Interviewer: The target is a phage baseplate plug family protein from Enterobacterales: MTSSVSRLPLTTENQEFDSSISGVTYKFRLLWRGEFWTLDMMDSSGDAIINGIPLVTGVDLLGQYAHLSLGFSLYVINSTGDDDPTDTTLGVTSNLYIVTE

The starting nanobody, numbered sequentially along its chain, is: DVQLVESGGGLVQPGGSLRLSCAASGDFSRIHLMGWYRQAPGKQRELVATISNRGSTRYADSVKGRFTISRDNAKNTVYLQMNSLRPEDTAVYYCNALYLDDDDDLEAYWGQGTLVTVSS

Predicted structure:
Amino acid sequence: MTSSVSRLPLTTENQEFDSSISGVTYKFRLLWRGEFWTLDMMDSSGDAIINGIPLVTGVDLLGQYAHLSLGFSLYVINSTGDDDPTDTTLGVTSNLYIVTE
Amino acid sequence: DVQLVESGGGLVQPGGSLRLSCAASGDFSRIHLMGWYRQAPGKQRELVATISNRGSTRYADSVKGRFTISRDNAKNTVYLQMNSLRPEDTAVYYCNALYLDDDDDLEAYWGQGTLVTVSS
């Protein structure tokens, strides 16, 4: 059994973009907080779904939000190790992936 | 391709313990992250624990202090030691593996699941 996986096109700057996942449009906002990144996830109208998710490597960022029934997982994977993304590595060696069944 | 086979599920009383195994076949040198999810009847699949190829572990808050994930690279197997089991831990437990290639493309593989029932 395999899943569909896509990589979100991130840069090392604070950023906001839309992404369509299984036909549903979400807005994502990435903010550098001085030592770590946070992810905000909003619906297509800009209303918050989850705010302030820390970007942590090697865990499903949505793992404790199963009750929201979103239907996908988010992983940060660092190709060079286990370190969390920094303001020089996000979108370079540390990438954010959407995993859908 | 990677195939994952879970085992070790069963019926256990509250407060008891079980150890789940996930044996992986194929090229294990490219598996970046392995983990366990669980799905209770009528609920969405939720994360339980992950372990990286370097041994870093992460746990869901609901299982911290009770569950331990570990990896035996010689046997290409990941384990979930589940202690102090509660009825709310009843679920089908799925192993997964995330495989990262040289182009930073990720592939995800899932096992077929093993049932854990916690009931007096």

Designer: All structures and binding changes here are model predictions rather than observations.

Interviewer: The first step is L33->Q/T50->R/D103->E. Binder L33 rests against target G58 and Y75, T50 hydrogen-bonds to the target G58 backbone, and D103's backbone bonds to target R7. What happens?

Designer: The variant is expected to be a much weaker binder, with no reliable pose. A polar glutamine and a long arginine may fit poorly around target G58.

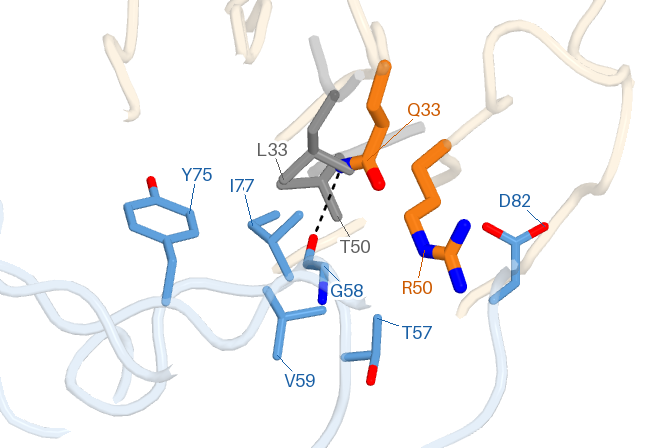
L33->Q/T50->R near target G58 and Y75, with old side chains gray, new ones orange and target residues blue. Each close-up shows one of several predicted models, with close polar atoms joined by dashes; some don't hold up in repeat predictions, and the text doesn't count them.

Interviewer: Next is S52->Y/R58->I/D104->E. Binder S52 hydrogen-bonds to target D82, R58 contacts target V59 and D84, and D104's backbone bonds to target R7 and Y97.

Designer: This is computed to be highly unfavorable, and the pose becomes uncertain. Tyrosine may be too large for serine's spot, and isoleucine cannot keep arginine's salt bridge to target D84.

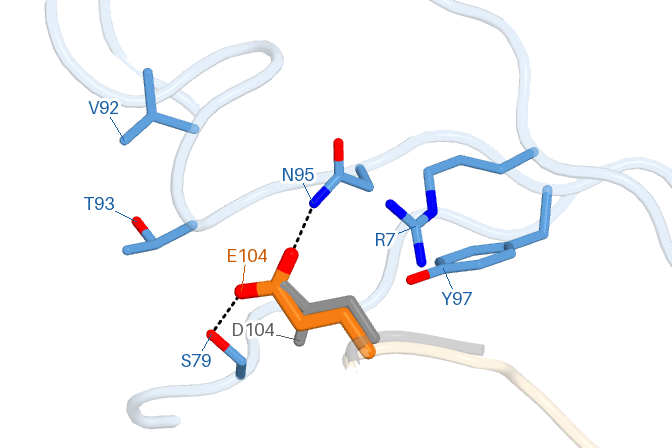
D104->E beside target R7 and Y97.

Interviewer: What about L98->Y/L100->I in CDR3? Binder L98 touches target Y75, and L100 lies against target I77 and S79.

Designer: A far weaker binder is expected, without a dependable placement. Tyrosine's hydroxyl or isoleucine's earlier branch could disturb this largely hydrophobic patch.

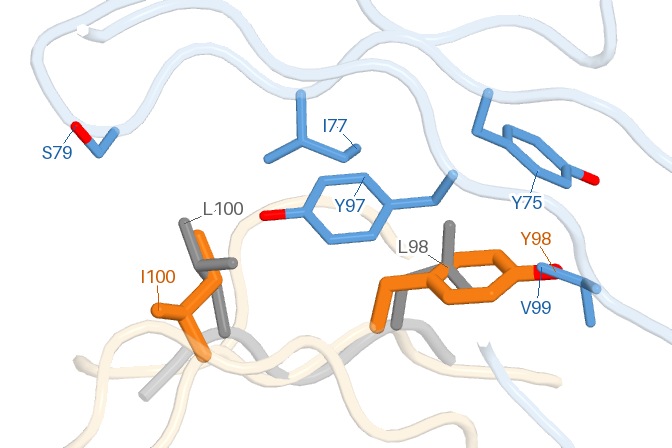
L98->Y/L100->I near target Y75, I77 and S79.

Interviewer: And D104->L/A108->S? Both binder residues hydrogen-bond through their backbones, D104 to target R7 and Y97, A108 to target S3.

Designer: The pair is computed to be unfavorable. Those bonds survive, while binder framework residue Y37 stops packing against target D60. The contacts offer no clear cause.

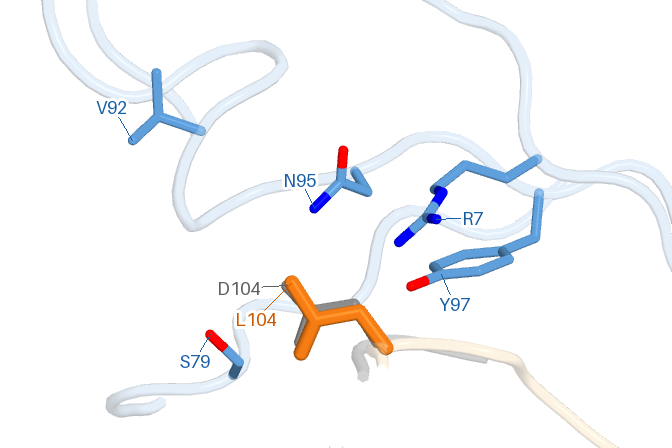
D104->L near target R7, V92 and Y97.

Interviewer: S56->T/D104->L follows. Binder S56, in CDR2, hydrogen-bonds to target D82, and D104 has the same backbone bonds.

Designer: This one is expected to be a stronger binder and becomes the working design. T56 keeps its bond and adds packing against target D82, L104 keeps the backbone bonds, and binder H32 reaches the target N78 backbone. Since both steps share L104, the difference seems to lie in threonine helping, S108 hurting, or both.

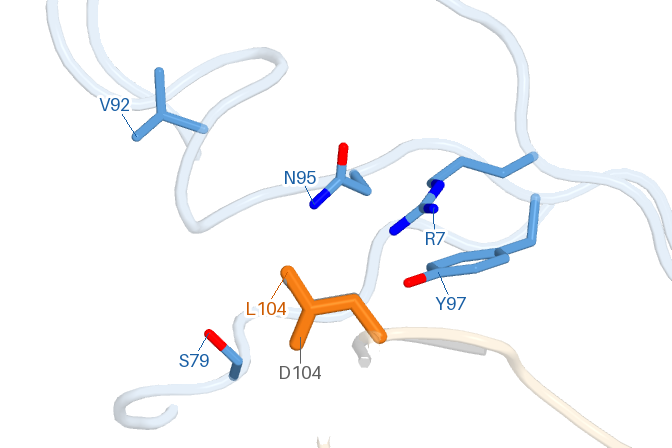
D104->L alongside target R7, N95 and Y97.

Interviewer: Then R58->D/L106->M. Binder R58 now bonds to the target T57 backbone and touches V59, while L106 sits against target V5, I77 and Y97.

Designer: That is computed to be very unfavorable, leaving no trustworthy pose. Aspartate brings negative charge near target D82 and D84, and methionine may fill leucine's site less snugly.

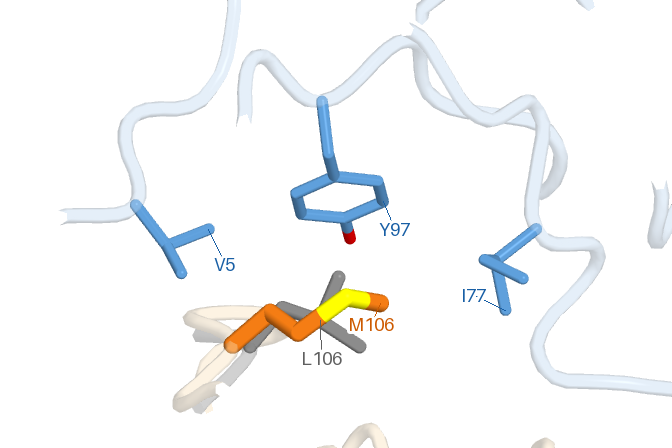
L106->M among target V5, I77 and Y97.

Interviewer: How does R58->K/L98->F fare? Binder R58 contacts target T57 and V59, and L98 contacts target Y75.

Designer: It is computed to be favorable, so both enter the working design. K58 retains the charge and contacts, and F98 spans target Y75 and V99. The framework gains some packing, although the bonds to target D60 and from binder A108 to target S3 disappear. A hydrophobic ring without a hydroxyl plausibly suits position 98.

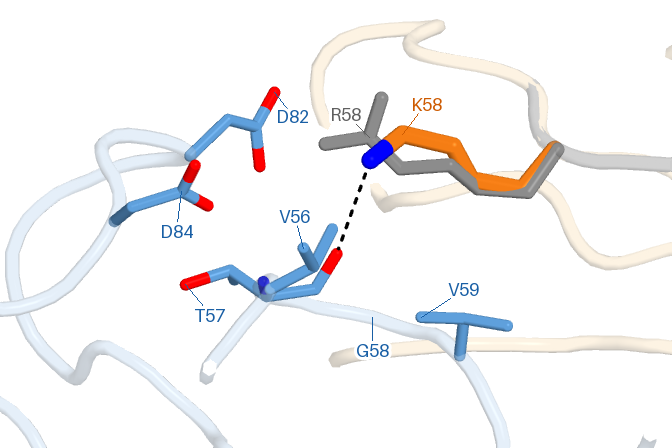
R58->K near target T57, V59 and D84.

Interviewer: Consider R54->Y/L100->W. Binder R54 bonds to the target T80 backbone and lies along G81 and D82. L100 touches target I77 and S79.

Designer: The result is expected to be a weaker binder. Y54 bonds to the target S79 backbone instead, and W100 keeps leucine's partners. Some contacts appear elsewhere, but binder T50 and D103 lose their bonds to target G58 and R7, perhaps because the large rings shift the fit.

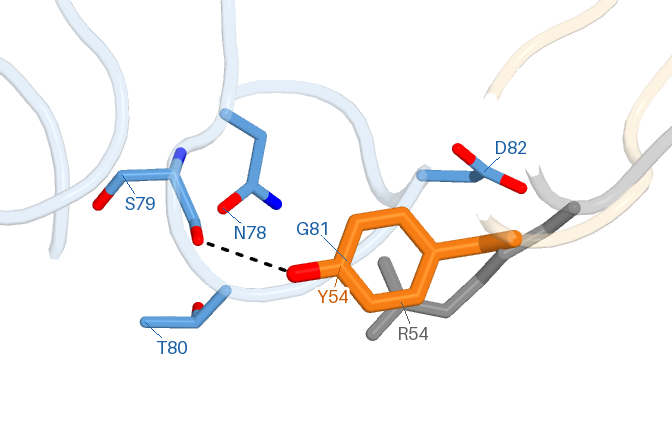
R54->Y along target S79, T80, G81 and D82.

Interviewer: Now R54->G/A108->I. Binder R54 lies along that same target loop, and A108 only grazes target S3 and V5.

Designer: A stronger binder is expected, and this becomes the working design. I108 nestles against target S3, V5 and V99, and F98 gains target I77. G54 gives up nearly all contact, and binder H32, L47 and T50 each lose an interaction. Filling the hydrophobic space at 108 probably outweighs those losses, though glycine may contribute.

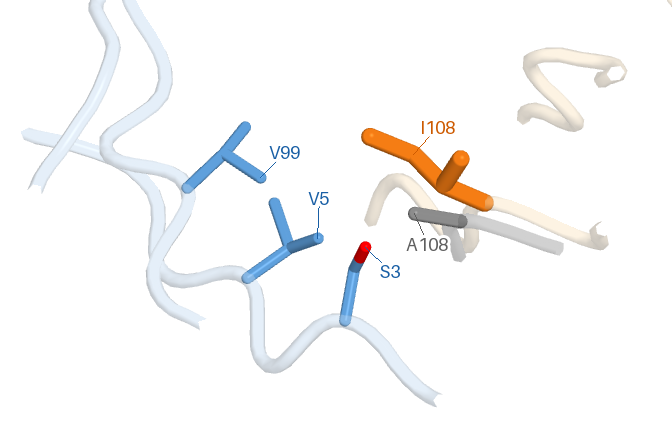
A108->I beside target S3, V5 and V99.

Interviewer: What of L104->I/I108->D? Binder L104's backbone bonds to target R7 and Y97, and I108 covers target S3, V5 and V99.

Designer: The change is computed to be strongly unfavorable, and no convincing pose emerges. The likelier cause is aspartate, whose charge would be costly to bury against valines.

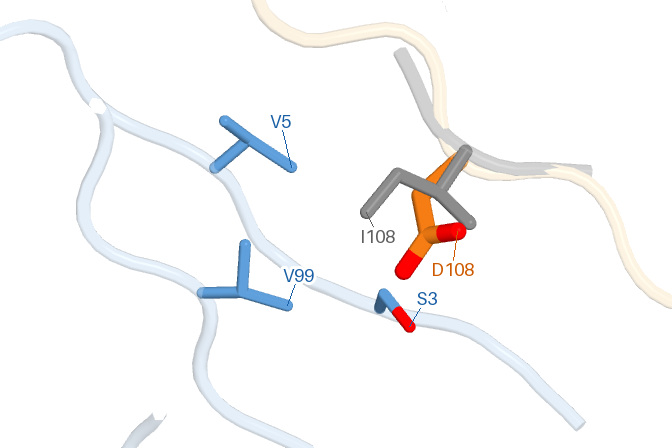
I108->D near target S3, V5 and V99, laid onto the earlier design's pose.

Interviewer: Next comes F98->N/L106->E. Binder F98 leans on target Y75 and I77, and L106 on target V5, I77 and Y97.

Designer: This is expected to be a much weaker binder, with its placement unresolved. Both replacements put polar groups against hydrophobic strand residues, presumably sacrificing packing.

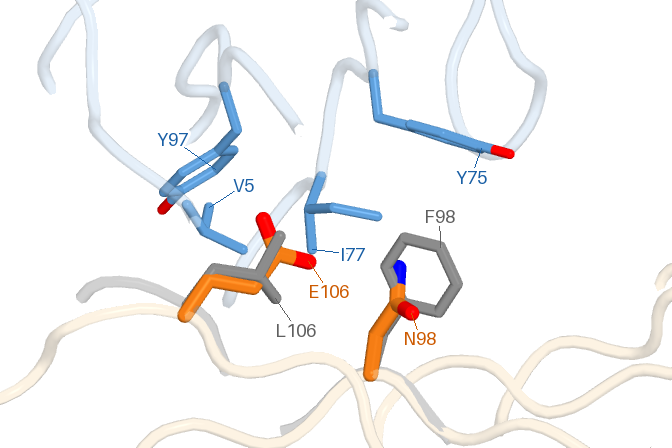
F98->N/L106->E near target V5, Y75, I77 and Y97, laid onto the earlier design's pose.

Interviewer: And H32->Q/S52->T? Binder H32, in CDR1, touches target I77 and S79 and bonds to the S79 backbone. S52 bonds to target D82.

Designer: The pair is computed to be about neutral, so the working design stays. Q32 keeps only target I77, while T52 keeps its bond and adds packing on target D82. Binder L33 and T50 regain contacts, so gains and losses may cancel.

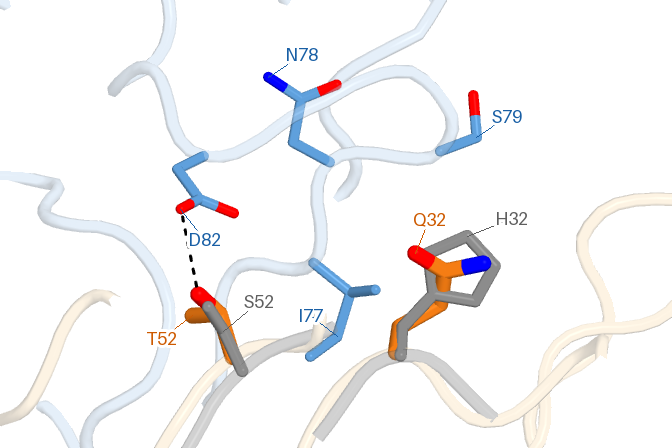
H32->Q/S52->T near target I77, S79 and D82.

Interviewer: Take T50->H/L100->M/L104->Y. Binder T50 now just brushes target G58, L100 touches target S79 and Y97, and L104 makes its backbone bonds.

Designer: Together they are computed to be unfavorable. Yet H50 bonds to the target G58 backbone and meets Y75, M100 adds target I77, and Y104 adds target S79. These extra contacts leave the outcome unexplained.

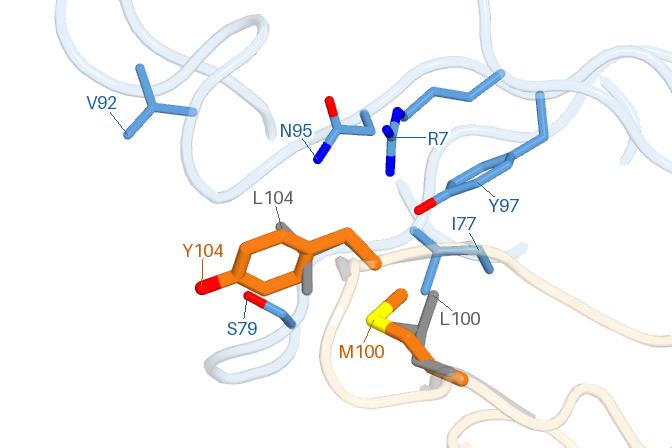
L100->M/L104->Y near target R7, I77, S79 and Y97.

Interviewer: What about F28->V/H32->K/G55->N? Binder F28 has no lasting target contact, H32 meets target I77 and S79, and G55 skims target D82.

Designer: The variant is expected to be a stronger binder, and all three join the working design. K32 packs against the same residues but bonds to the target N78 backbone. V28 and N55 add no direct contact, while binder L47, T50 and T56 gain interactions. Lysine's long chain and terminal amine may suit this spot, but the others could help by shaping their loops.

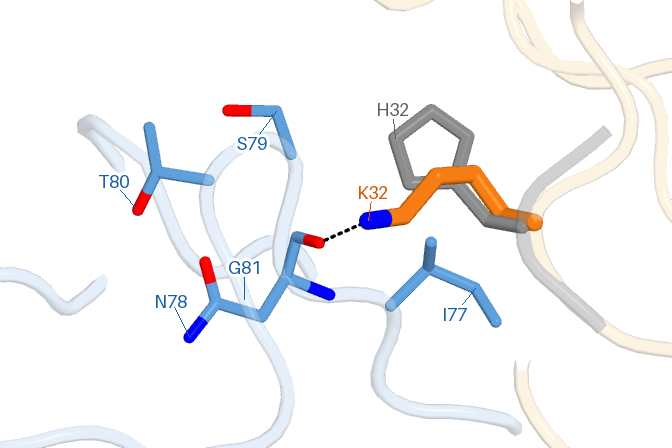
H32->K beside target I77, N78 and S79.

Interviewer: Then D105->E/L106->Y. Binder D105 forms a salt bridge with target R7, and L106 fits against target V5, I77 and Y97.

Designer: A far weaker binder is expected. E105 loses the bridge despite keeping its charge, Y106 loses target V5, and binder K32 loses its contacts. Side-chain length and shape seem to matter here.

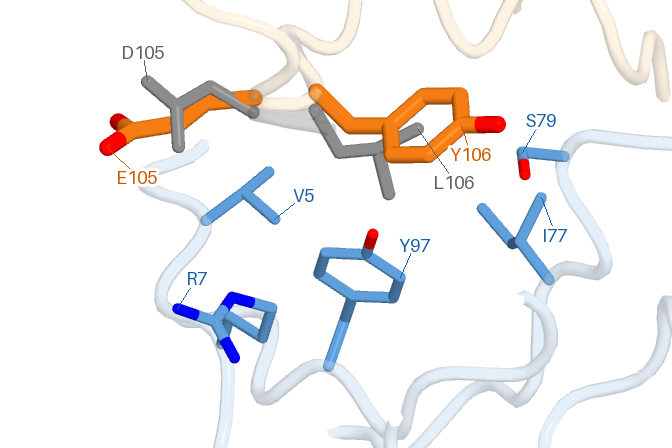
D105->E/L106->Y near target V5, R7, I77 and Y97.

Interviewer: How about G54->A/F98->L? Binder G54 hardly reaches target D82, and F98 covers target Y75 and I77.

Designer: That is computed to be highly unfavorable. A54 packs against target D82, but L98 loses target I77, and binder K32, L47 and T50 each drop an interaction. Leucine may cover too little surface, or alanine may strain the loop.

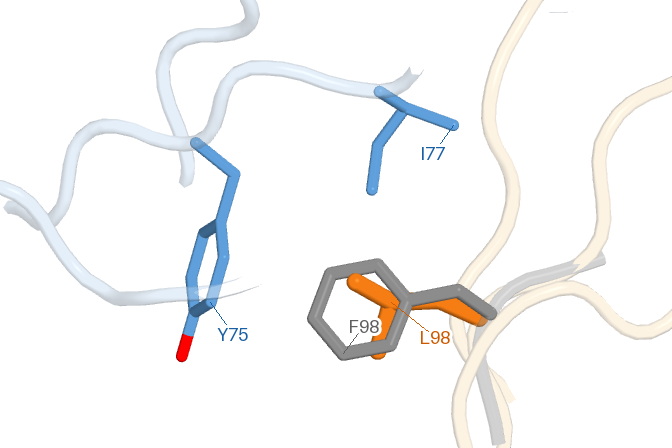
F98->L beside target Y75 and I77.

Interviewer: And S52->N/K58->F? Binder S52 hydrogen-bonds to target D82, and K58 rests on target V59.

Designer: This is expected to be a weaker binder. F58 still touches target V59 but carries no charge. Both N52 and binder T56 lose their bonds to target D82, though G54's backbone gains one. Paired small hydroxyls probably hold that aspartate better.

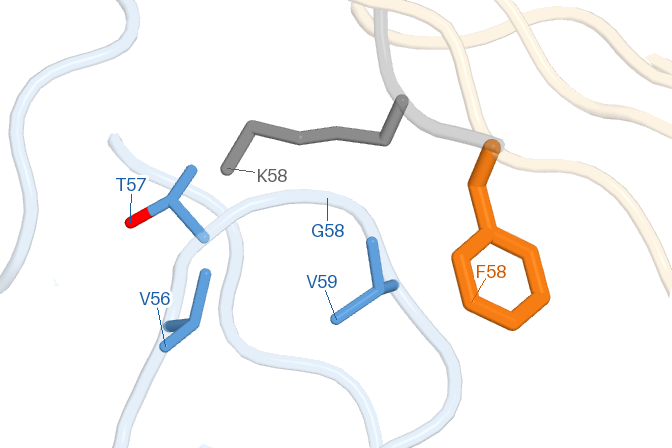
K58->F near target T57, G58 and V59.

Interviewer: Now T57->P/F98->L/I108->S. Binder T57 makes no consistent contact, F98 meets target Y75 and I77, and I108 meets target S3, V5 and V99.

Designer: The combination is computed to be very unfavorable. L98 again loses target I77, S108 scarcely reaches its neighbors, and P57 stays out of contact. Reduced hydrophobic coverage is the likely reason, though proline could also distort CDR2.

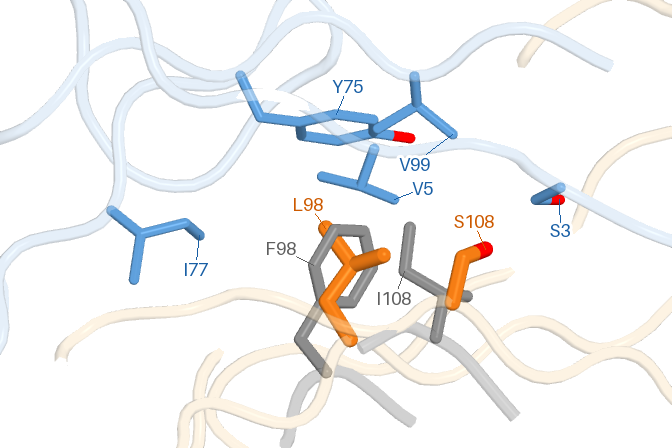
F98->L/I108->S near target V5, Y75, I77 and V99.

Interviewer: Which design is best overall?

Designer: The working design carrying F28->V/H32->K/R54->G/G55->N/S56->T/R58->K/L98->F/D104->L/A108->I. It has a confidently modelled interface and is expected to be a much stronger binder than the start: DVQLVESGGGLVQPGGSLRLSCAASGDVSRIKLMGWYRQAPGKQRELVATISNGNTTKYADSVKGRFTISRDNAKNTVYLQMNSLRPEDTAVYYCNAFYLDDDLDLEIYWGQGTLVTVSS

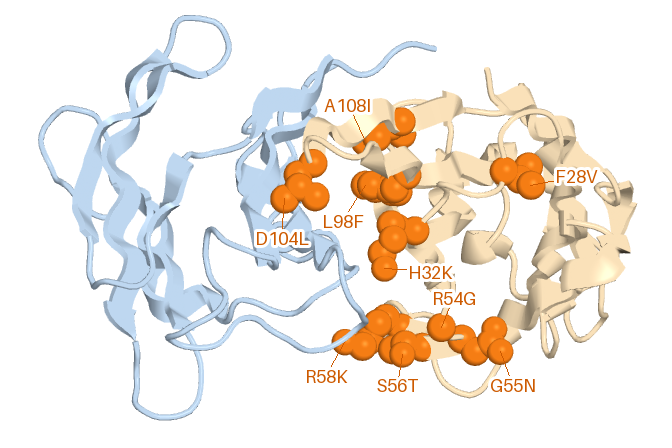
The final complex, with the target pale blue, the binder pale orange and side chains that differ from the start as orange spheres.

Interviewer: What does this target want from a binder?

Designer: The predictions favor hydrophobic coverage of target V5, Y75, I77, Y97 and V99, supplied by binder F98, L106 and I108, with L100 nearby on target S79. Target R7 pairs with binder D105 and the backbones of 103 and 104. Target D82 suits small hydroxyls at binder 52 and 56, T50 bonds to the target G58 backbone, and lysines fit at binder 32 and 58. Framework residues Y37, R45 and W110 add polar contacts with target Y75, E101 and S3.

Every step combines replacements, so individual roles remain inferences. Still, the predictions argue against polar or smaller side chains at binder 98 and 108, replacing L100 or L106, lengthening D105, larger residues at 50, and losing the hydroxyl at 52 or the positive charge at 58.